A phenylalanine at the end of a target strand is the landmark of this site, with two stretches of the starting binder lying close by. The target is an acyl-CoA thioesterase from the Terrabacteria group, possibly a single domain of it, and the binder is a 63-residue minibinder. Every structure and outcome here is computed, not measured.

Target: MAEPARFYHTLRVRYSEIDGQGIVFNSHYMTYCDVAITEYFRNLGILVVGDDAFEFALVRATLEFKRPARLDELLDVHVAVPRLGNKSFTARFEIYPHEDKRPGSPYLEAEIIYVSYCVEEGRAIPVPDRVRERIERYERTGI

Starting binder: GDELNFRITIEFLPGKRARVRTPDGVVEIPRSELSRERFRDSSGRVINLDLSPSSLVPLDLAN

That phenylalanine is target Phe65. The binder's first strand pairs with target Val59 through Phe65, while its later strand and loop run past target Asn26, Met30, Asp34 and Tyr117. Each candidate swaps binder residues in the best design so far and is compared with it.

## Candidate 1: L56V

Binder loop residue Leu56 rests against target Asp34 and Phe56 and shares a backbone hydrogen bond with target Leu58. Scoring L56V suggests better binding, so it is carried forward. The valine gives up those contacts and leans on target Leu58 instead. A shorter, branched side chain may seat the loop more comfortably.

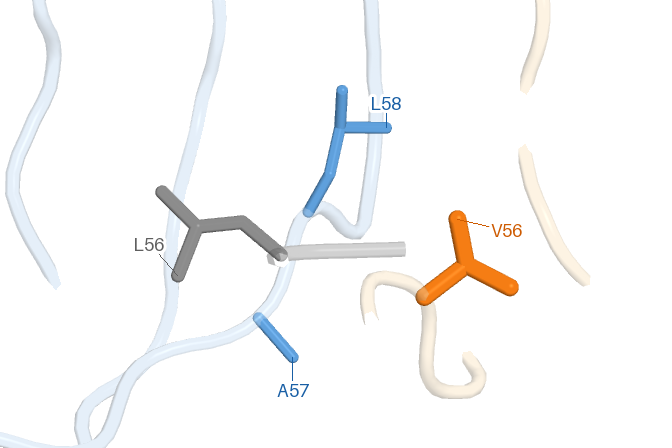
L56V near target Ala57 and Leu58, with the old binder laid onto the new pose; the old side chain is gray, the new one orange and the target's residues blue. These views use one predicted model apiece and draw its polar contacts as dashes; the text goes by what most predictions agree on, which may be fewer bonds.

## Candidate 2: I10F

Binder Ile10, in the first strand, makes a backbone hydrogen bond with target Ala61. Carrying I10F, the design is predicted to bind more weakly, and the swap is dropped. The ring keeps that bond and adds contact with target Met30, Leu58, Ala61 and Leu63. Those gains do not explain the result, though the ring may crowd the space.

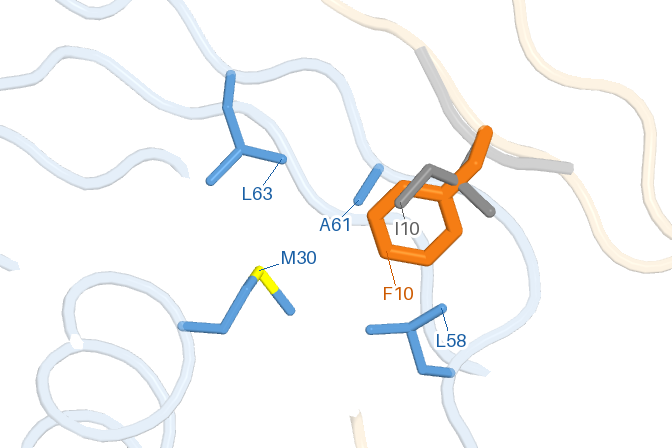
I10F with target Met30, Leu58, Ala61 and Leu63.

## Candidate 3: L4I + N48Q + S55R

These binder loop residues all bond through backbone: Leu4 to target Lys66, Asn48 to target Ser27, and Ser55 to target Leu58. Predicted binding after the swaps is stronger, and all are kept. Arg55 stretches over target Ala57, Tyr117 and Val119, Gln48 adds a backbone bond to target Asn26, and Ile4 only grazes target Lys66. Arginine's long chain plausibly covers that nonpolar patch well, but its share is not isolated.

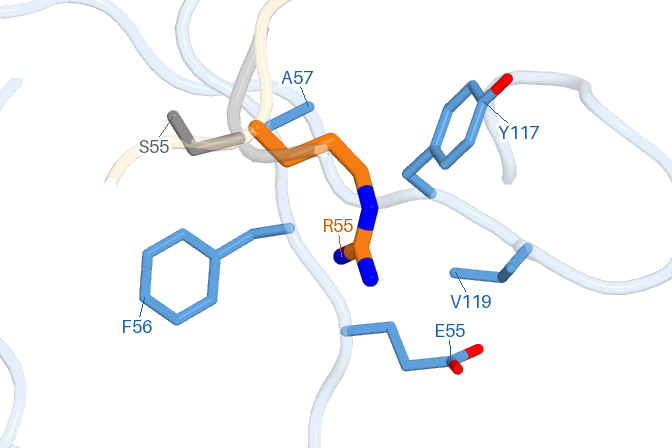
S55R with target Glu55, Phe56, Ala57, Tyr117 and Val119.

## Candidate 4: F6L + V57A

Binder Phe6 pairs its backbone with target Phe65. Binder Val57 touches target Ala57 and Tyr117 and bonds to the backbone of target Leu58. The variant is annotated as affinity-enhancing in the prediction and is adopted. Leu6 now nestles against target Phe65, while binder Ala57 keeps its ties to target Leu58 and Tyr117. Smaller side chains may let both backbones settle.

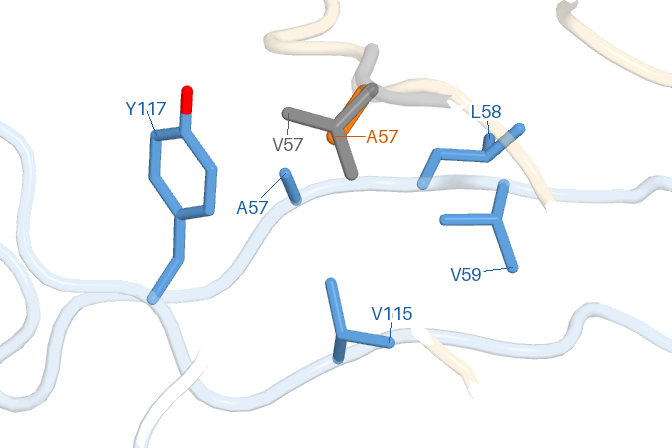
V57A with target Ala57, Leu58, Val59, Val115 and Tyr117.

## Candidate 5: L51F + S54L

In the binder loop, Leu51 touches target Met30, and Ser54 hydrogen-bonds to target Asp34. This variant is a keeper, predicted to bind better. Phe51 spans target Met30, Leu58 and Ala61, and Leu54 lies against target Met30 and Asp34. Burying nonpolar surface between the target's helix and strand probably outweighs the lost hydrogen bond.

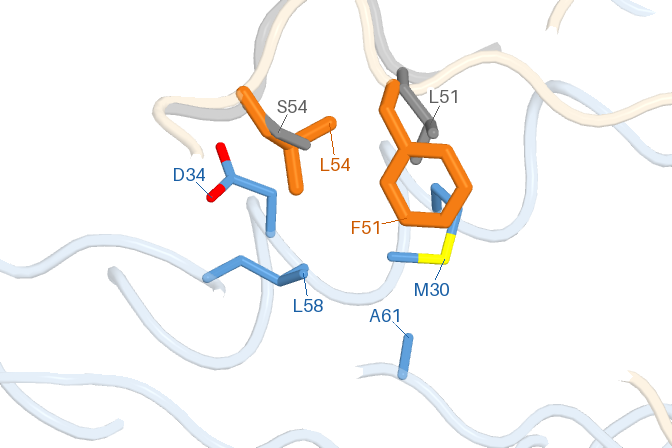
L51F and S54L with target Met30, Asp34, Leu58 and Ala61.

## Candidate 6: I47Y + Q48Y

Binder Ile47, in a strand, contacts target Asn26 and Phe65, and binder Gln48 makes backbone bonds with target Asn26 and Ser27. Scoring the pair suggests essentially unchanged binding, so neither is kept. The tyrosines preserve these contacts, and Tyr48 adds target Phe25. There seems to be room for rings here, but little reward.

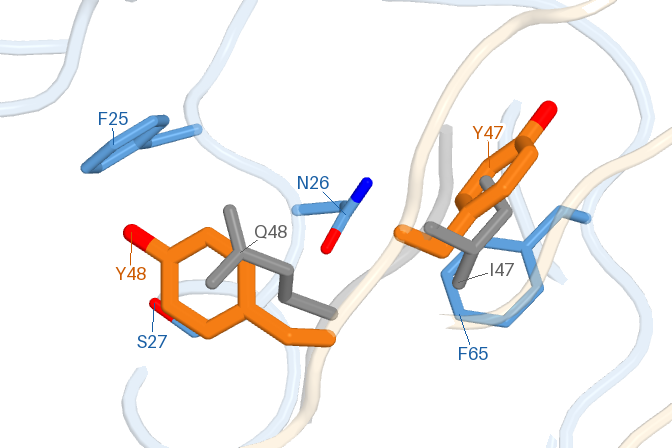
Q48Y and I47Y with target Phe25, Asn26, Ser27 and Phe65.

## Candidate 7: R7I + F51D + L54W

Binder Arg7 touches target Thr62 and forms a salt bridge with target Glu64, while binder Phe51 and Leu54 flank target Met30. With these swaps the design is probably a weaker binder than the best design so far, and is set aside. Ile7 loses the salt bridge, and Asp51 only brushes target Met30. Trp54 takes over the contacts with target Leu58 and Ala61, apparently without making up for the losses.

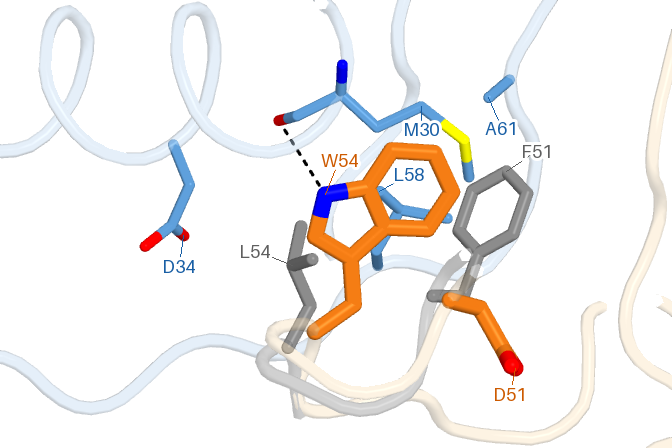
L54W and F51D with target Met30, Asp34, Leu58 and Ala61.

## Candidate 8: E3D + I10F + D50T

Binder Glu3 skims target Lys66, binder Asp50 skims target Ser27 and Met30, and binder Ile10 pairs with target Ala61. Modelled binding after the swaps is far weaker, and none is kept. Asp3 stays peripheral, Thr50 reaches target Ser27 and His28, and Phe10 meets target Leu63. Binder Phe51 loses target Leu58 and Ala61, so the two rings may compete for space, although I10F was already unfavorable before Phe51 arrived.

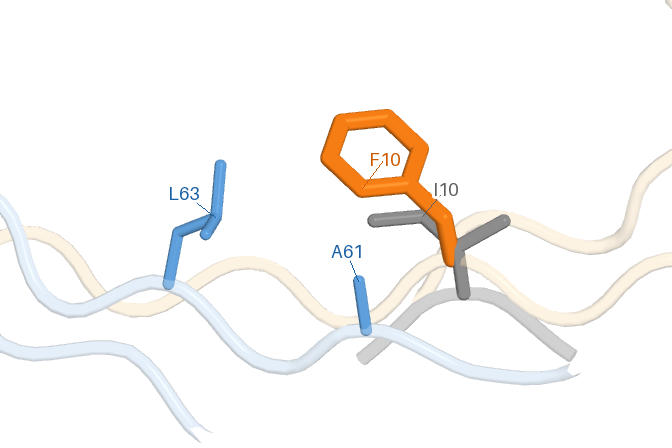
I10F with target Ala61 and Leu63.

## Candidate 9: F51Y

Binder Phe51 sits among target Met30, Leu58 and Ala61. F51Y is annotated as affinity-lowering in the prediction and is discarded. The tyrosine finds no lasting hold on the target, and binder Ile47 and Leu49 lose target Phe65. The only addition is a hydroxyl, which this nonpolar recess probably cannot accommodate.

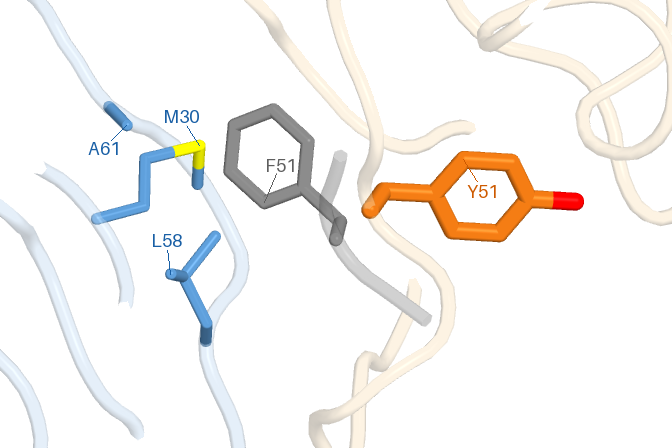
F51Y with target Met30, Leu58 and Ala61.

## Candidate 10: L6D + F12W + R55P

Binder Leu6 pairs with target Phe65, and binder Phe12 covers target Leu58 and Val59. Binder Arg55 lies across target Ala57, Tyr117 and Val119 and bonds to the backbone of target Phe56. This variant is a drop, expected to bind worse. Asp6 keeps its backbone bond and Trp12 adds target Arg60 and Ala61, but Pro55 retains only a backbone link to target Leu58. Losing the arginine's reach is one likely cost.

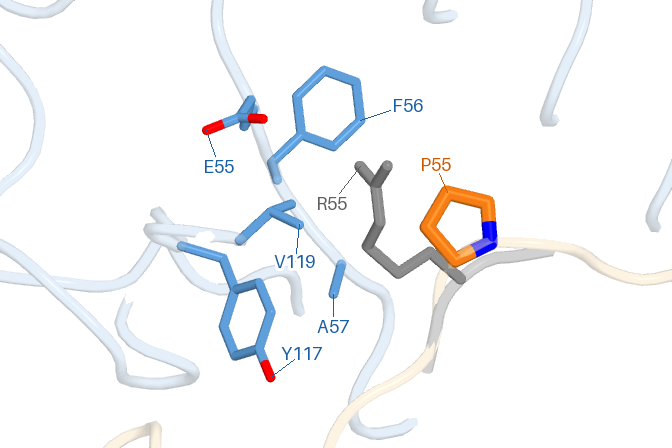
R55P with target Glu55, Phe56, Ala57, Tyr117 and Val119.

## Candidate 11: E3L + L49Y

Binder Glu3 lightly touches target Lys66 and Ser105, and binder loop residue Leu49 leans on target Phe65. Scoring the pair suggests much poorer binding, so it is rejected. Leu3 remains marginal, while Tyr49 contacts target Leu63 instead of Phe65. Neighboring binder Ile47 and Gln48 each lose a contact, hinting that the ring displaces this segment.

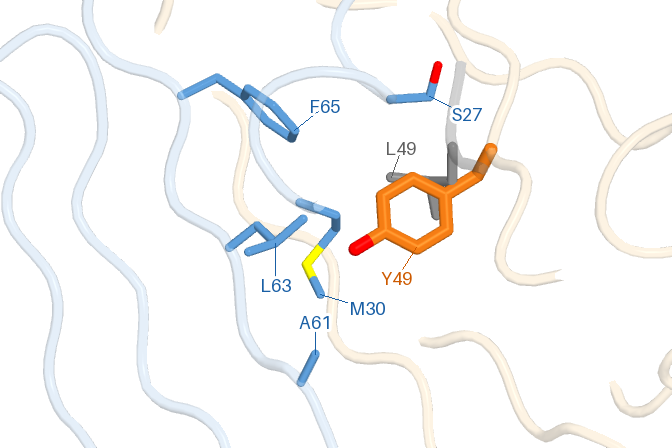
L49Y with target Ser27, Met30, Ala61, Leu63 and Phe65.

## Candidate 12: E3L + I47V + L54D

Binder Glu3 sits at the rim, binder Ile47 meets target Asn26 and Phe65, and binder Leu54 meets target Met30 and Asp34. Carrying these swaps, the design is probably a much weaker binder, and it goes no further. Leu3 changes little and Val47 keeps both partners, but Asp54 lets go of the target. Repulsion from target Asp34 is a plausible cause.

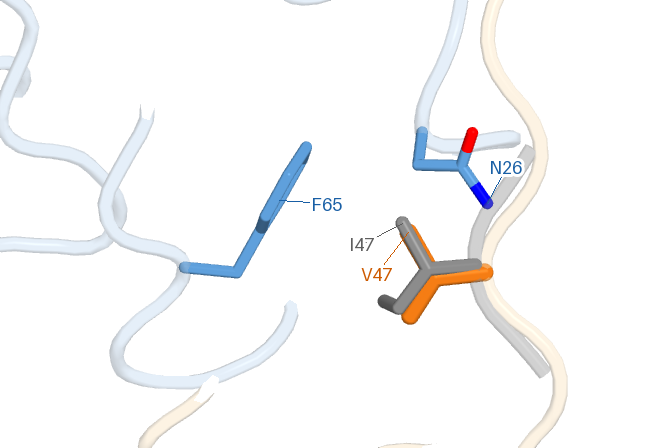
I47V with target Asn26 and Phe65.

## Candidate 13: I8N + L49F + R55E

Binder Ile8 pairs with target Leu63, binder Leu49 touches target Phe65, and binder Arg55 covers the patch around target Tyr117. Predicted binding after the swaps is far weaker, and they are dropped. The complex cannot be modelled reliably, so new contacts are unknown. A polar strand residue, another ring at binder position 49 and a negative charge near target Glu55 could each contribute.

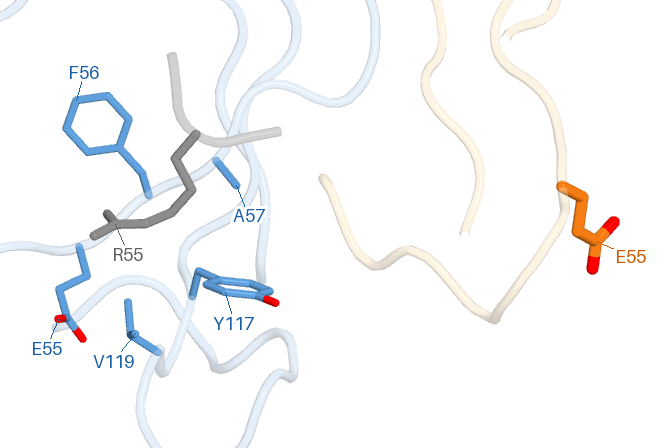
R55E, laid onto the earlier design's pose, with target Glu55, Phe56, Ala57, Tyr117 and Val119.

## Candidate 14: E11D + D41S + I47V

All three lie in binder strands: Glu11 forms a salt bridge with target Arg60, Asp41 makes no persistent target contact, and Ile47 touches target Asn26 and Phe65. The variant is predicted to be affinity-enhancing and becomes the best design so far. Asp11 keeps the bridge, Ser41 stays away, and Val47 keeps both partners. Binder Asn5 gains a backbone bond with target Lys66, and binder Leu59 reaches target Arg60. The gain may reflect subtle reseating, and no single swap can be credited.

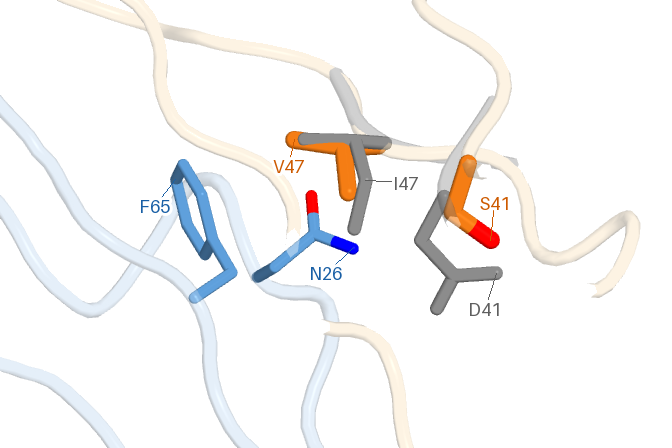
I47V and D41S, with target Asn26 and Phe65.

## Candidate 15: L6M + L61V

Binder Leu6 pairs with target Phe65, and binder Leu61, in the tail, rests on target Tyr117. This one is a drop, with poorer predicted binding. Met6 keeps the backbone bond, but Val61 trades target Tyr117 for Ala124. Valine may be too short to cover the aromatic ring.

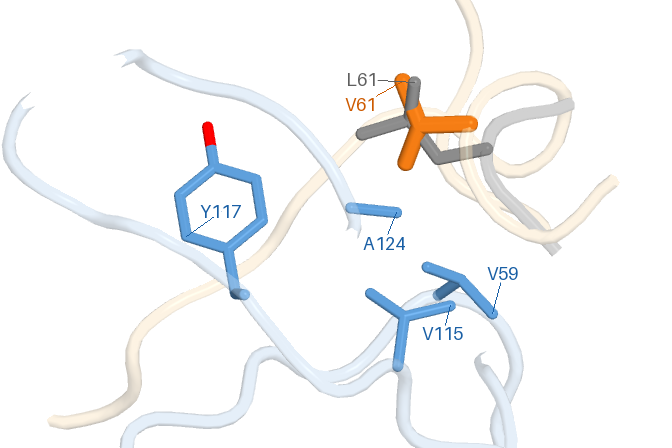
L61V with target Val59, Val115, Tyr117 and Ala124.

## Candidate 16: L59E + A62L

In the binder tail, Leu59 contacts target Val59 and Arg60, while Ala62 grazes target Val59, Ser88 and Val115. Scoring the pair suggests poorer binding, and it is not kept. Glu59 disengages, Leu62 moves against target Val59, and binder Arg55 loses target Phe56, Ala57 and Tyr117. The added bulk may shift the whole loop.

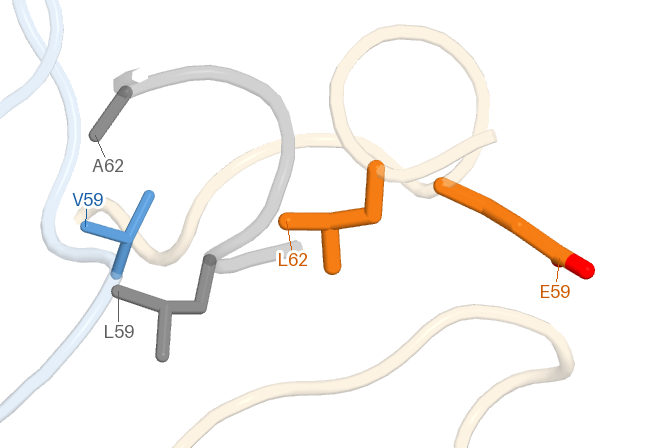
A62L and L59E near target Val59, with the old binder laid onto the new pose.

## Candidate 17: L61M

Binder Leu61 lies against target Tyr117. Carrying L61M, the design is probably no different a binder from the best design so far, so leucine stays. Methionine keeps target Tyr117 and extends to target Arg123 and Ala124. Covering the tyrosine may be what counts, with extra reach adding little.

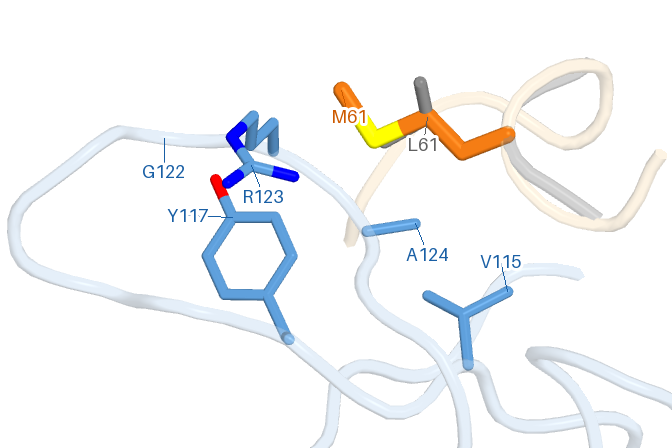
L61M with target Val115, Tyr117, Gly122, Arg123 and Ala124.

## Candidate 18: D11Q + L54F + L59E

Binder Asp11 bridges to target Arg60, binder Leu54 contacts target Met30 and Asp34, and binder Leu59 touches target Val59 and Arg60. Computed binding after the swaps is about the same, and none is adopted. Gln11 loses the salt bridge, but Glu59 forms its own with target Arg60, and Phe54 adds target Thr31. One bridge may stand in for the other, and L59E is evidently tolerable in this company.

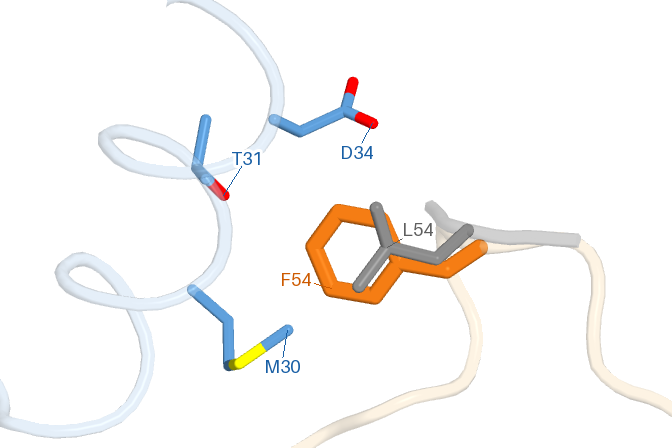
L54F with target Met30, Thr31 and Asp34.

## Candidate 19: D2E + I8F

Binder Asp2, near the start of the chain, touches target Pro68, and binder Ile8 pairs with target Leu63. The variant is predicted to be affinity-lowering and is discarded. Glu2 merely skims the target loop, while Phe8 keeps its backbone bond and meets target Phe65. Binder Gln48 loses its bond to target Ser27, so the ring may push that segment aside.

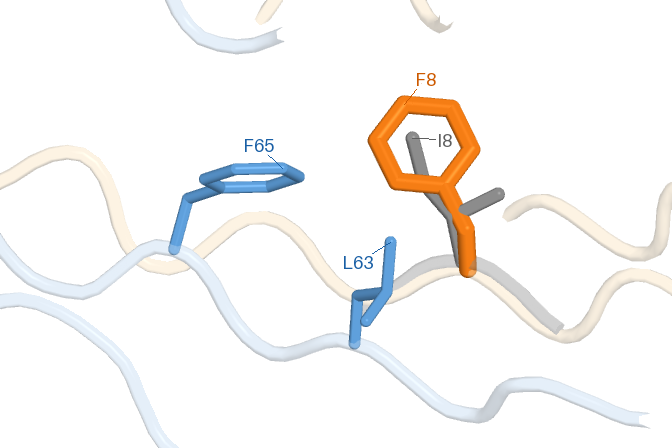
I8F with target Leu63 and Phe65.

## The overall best design

Candidate 14 is the overall best, with a confidently modelled interface and far better predicted binding than the start. It carries L4I + F6L + E11D + D41S + I47V + N48Q + L51F + S54L + S55R + L56V + V57A.

Final binder: GDEINLRITIDFLPGKRARVRTPDGVVEIPRSELSRERFRSSSGRVVQLDFSPLRVAPLDLAN

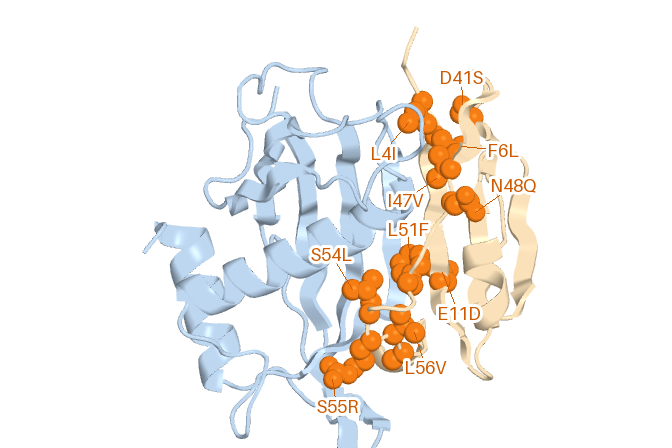
The whole final complex, with the target pale blue, the binder pale orange and side chains that differ from the start as orange spheres.

## What this target wants

The predictions favor a binder whose residues 4 to 12 pair through their backbone with target Val59 to Lys66. Aliphatic side chains suit binder positions 6, 8 and 10, and an acid within reach of target Arg60 fits well.

In the second contact segment, they favor valine at binder position 47 and leucine at 49 against target Phe65. Phenylalanine at binder position 51 and leucine or phenylalanine at 54 cover target Met30 and its neighbors. Around target Leu58 and Tyr117, the preferred binder residues are arginine at 55, small side chains at 56 and 57, and leucine or methionine at 61.

The clearest swaps to avoid are I10F and F51Y, each predicted to weaken binding on its own. Evidence from combined swaps also argues, less firmly, against rings at binder positions 8 and 49, acids at 51, 54 and 55, proline at 55 and bulk at 62. Every candidate that changes binder Glu3 fares far worse, though always alongside other swaps and with no explanation in that residue's contacts.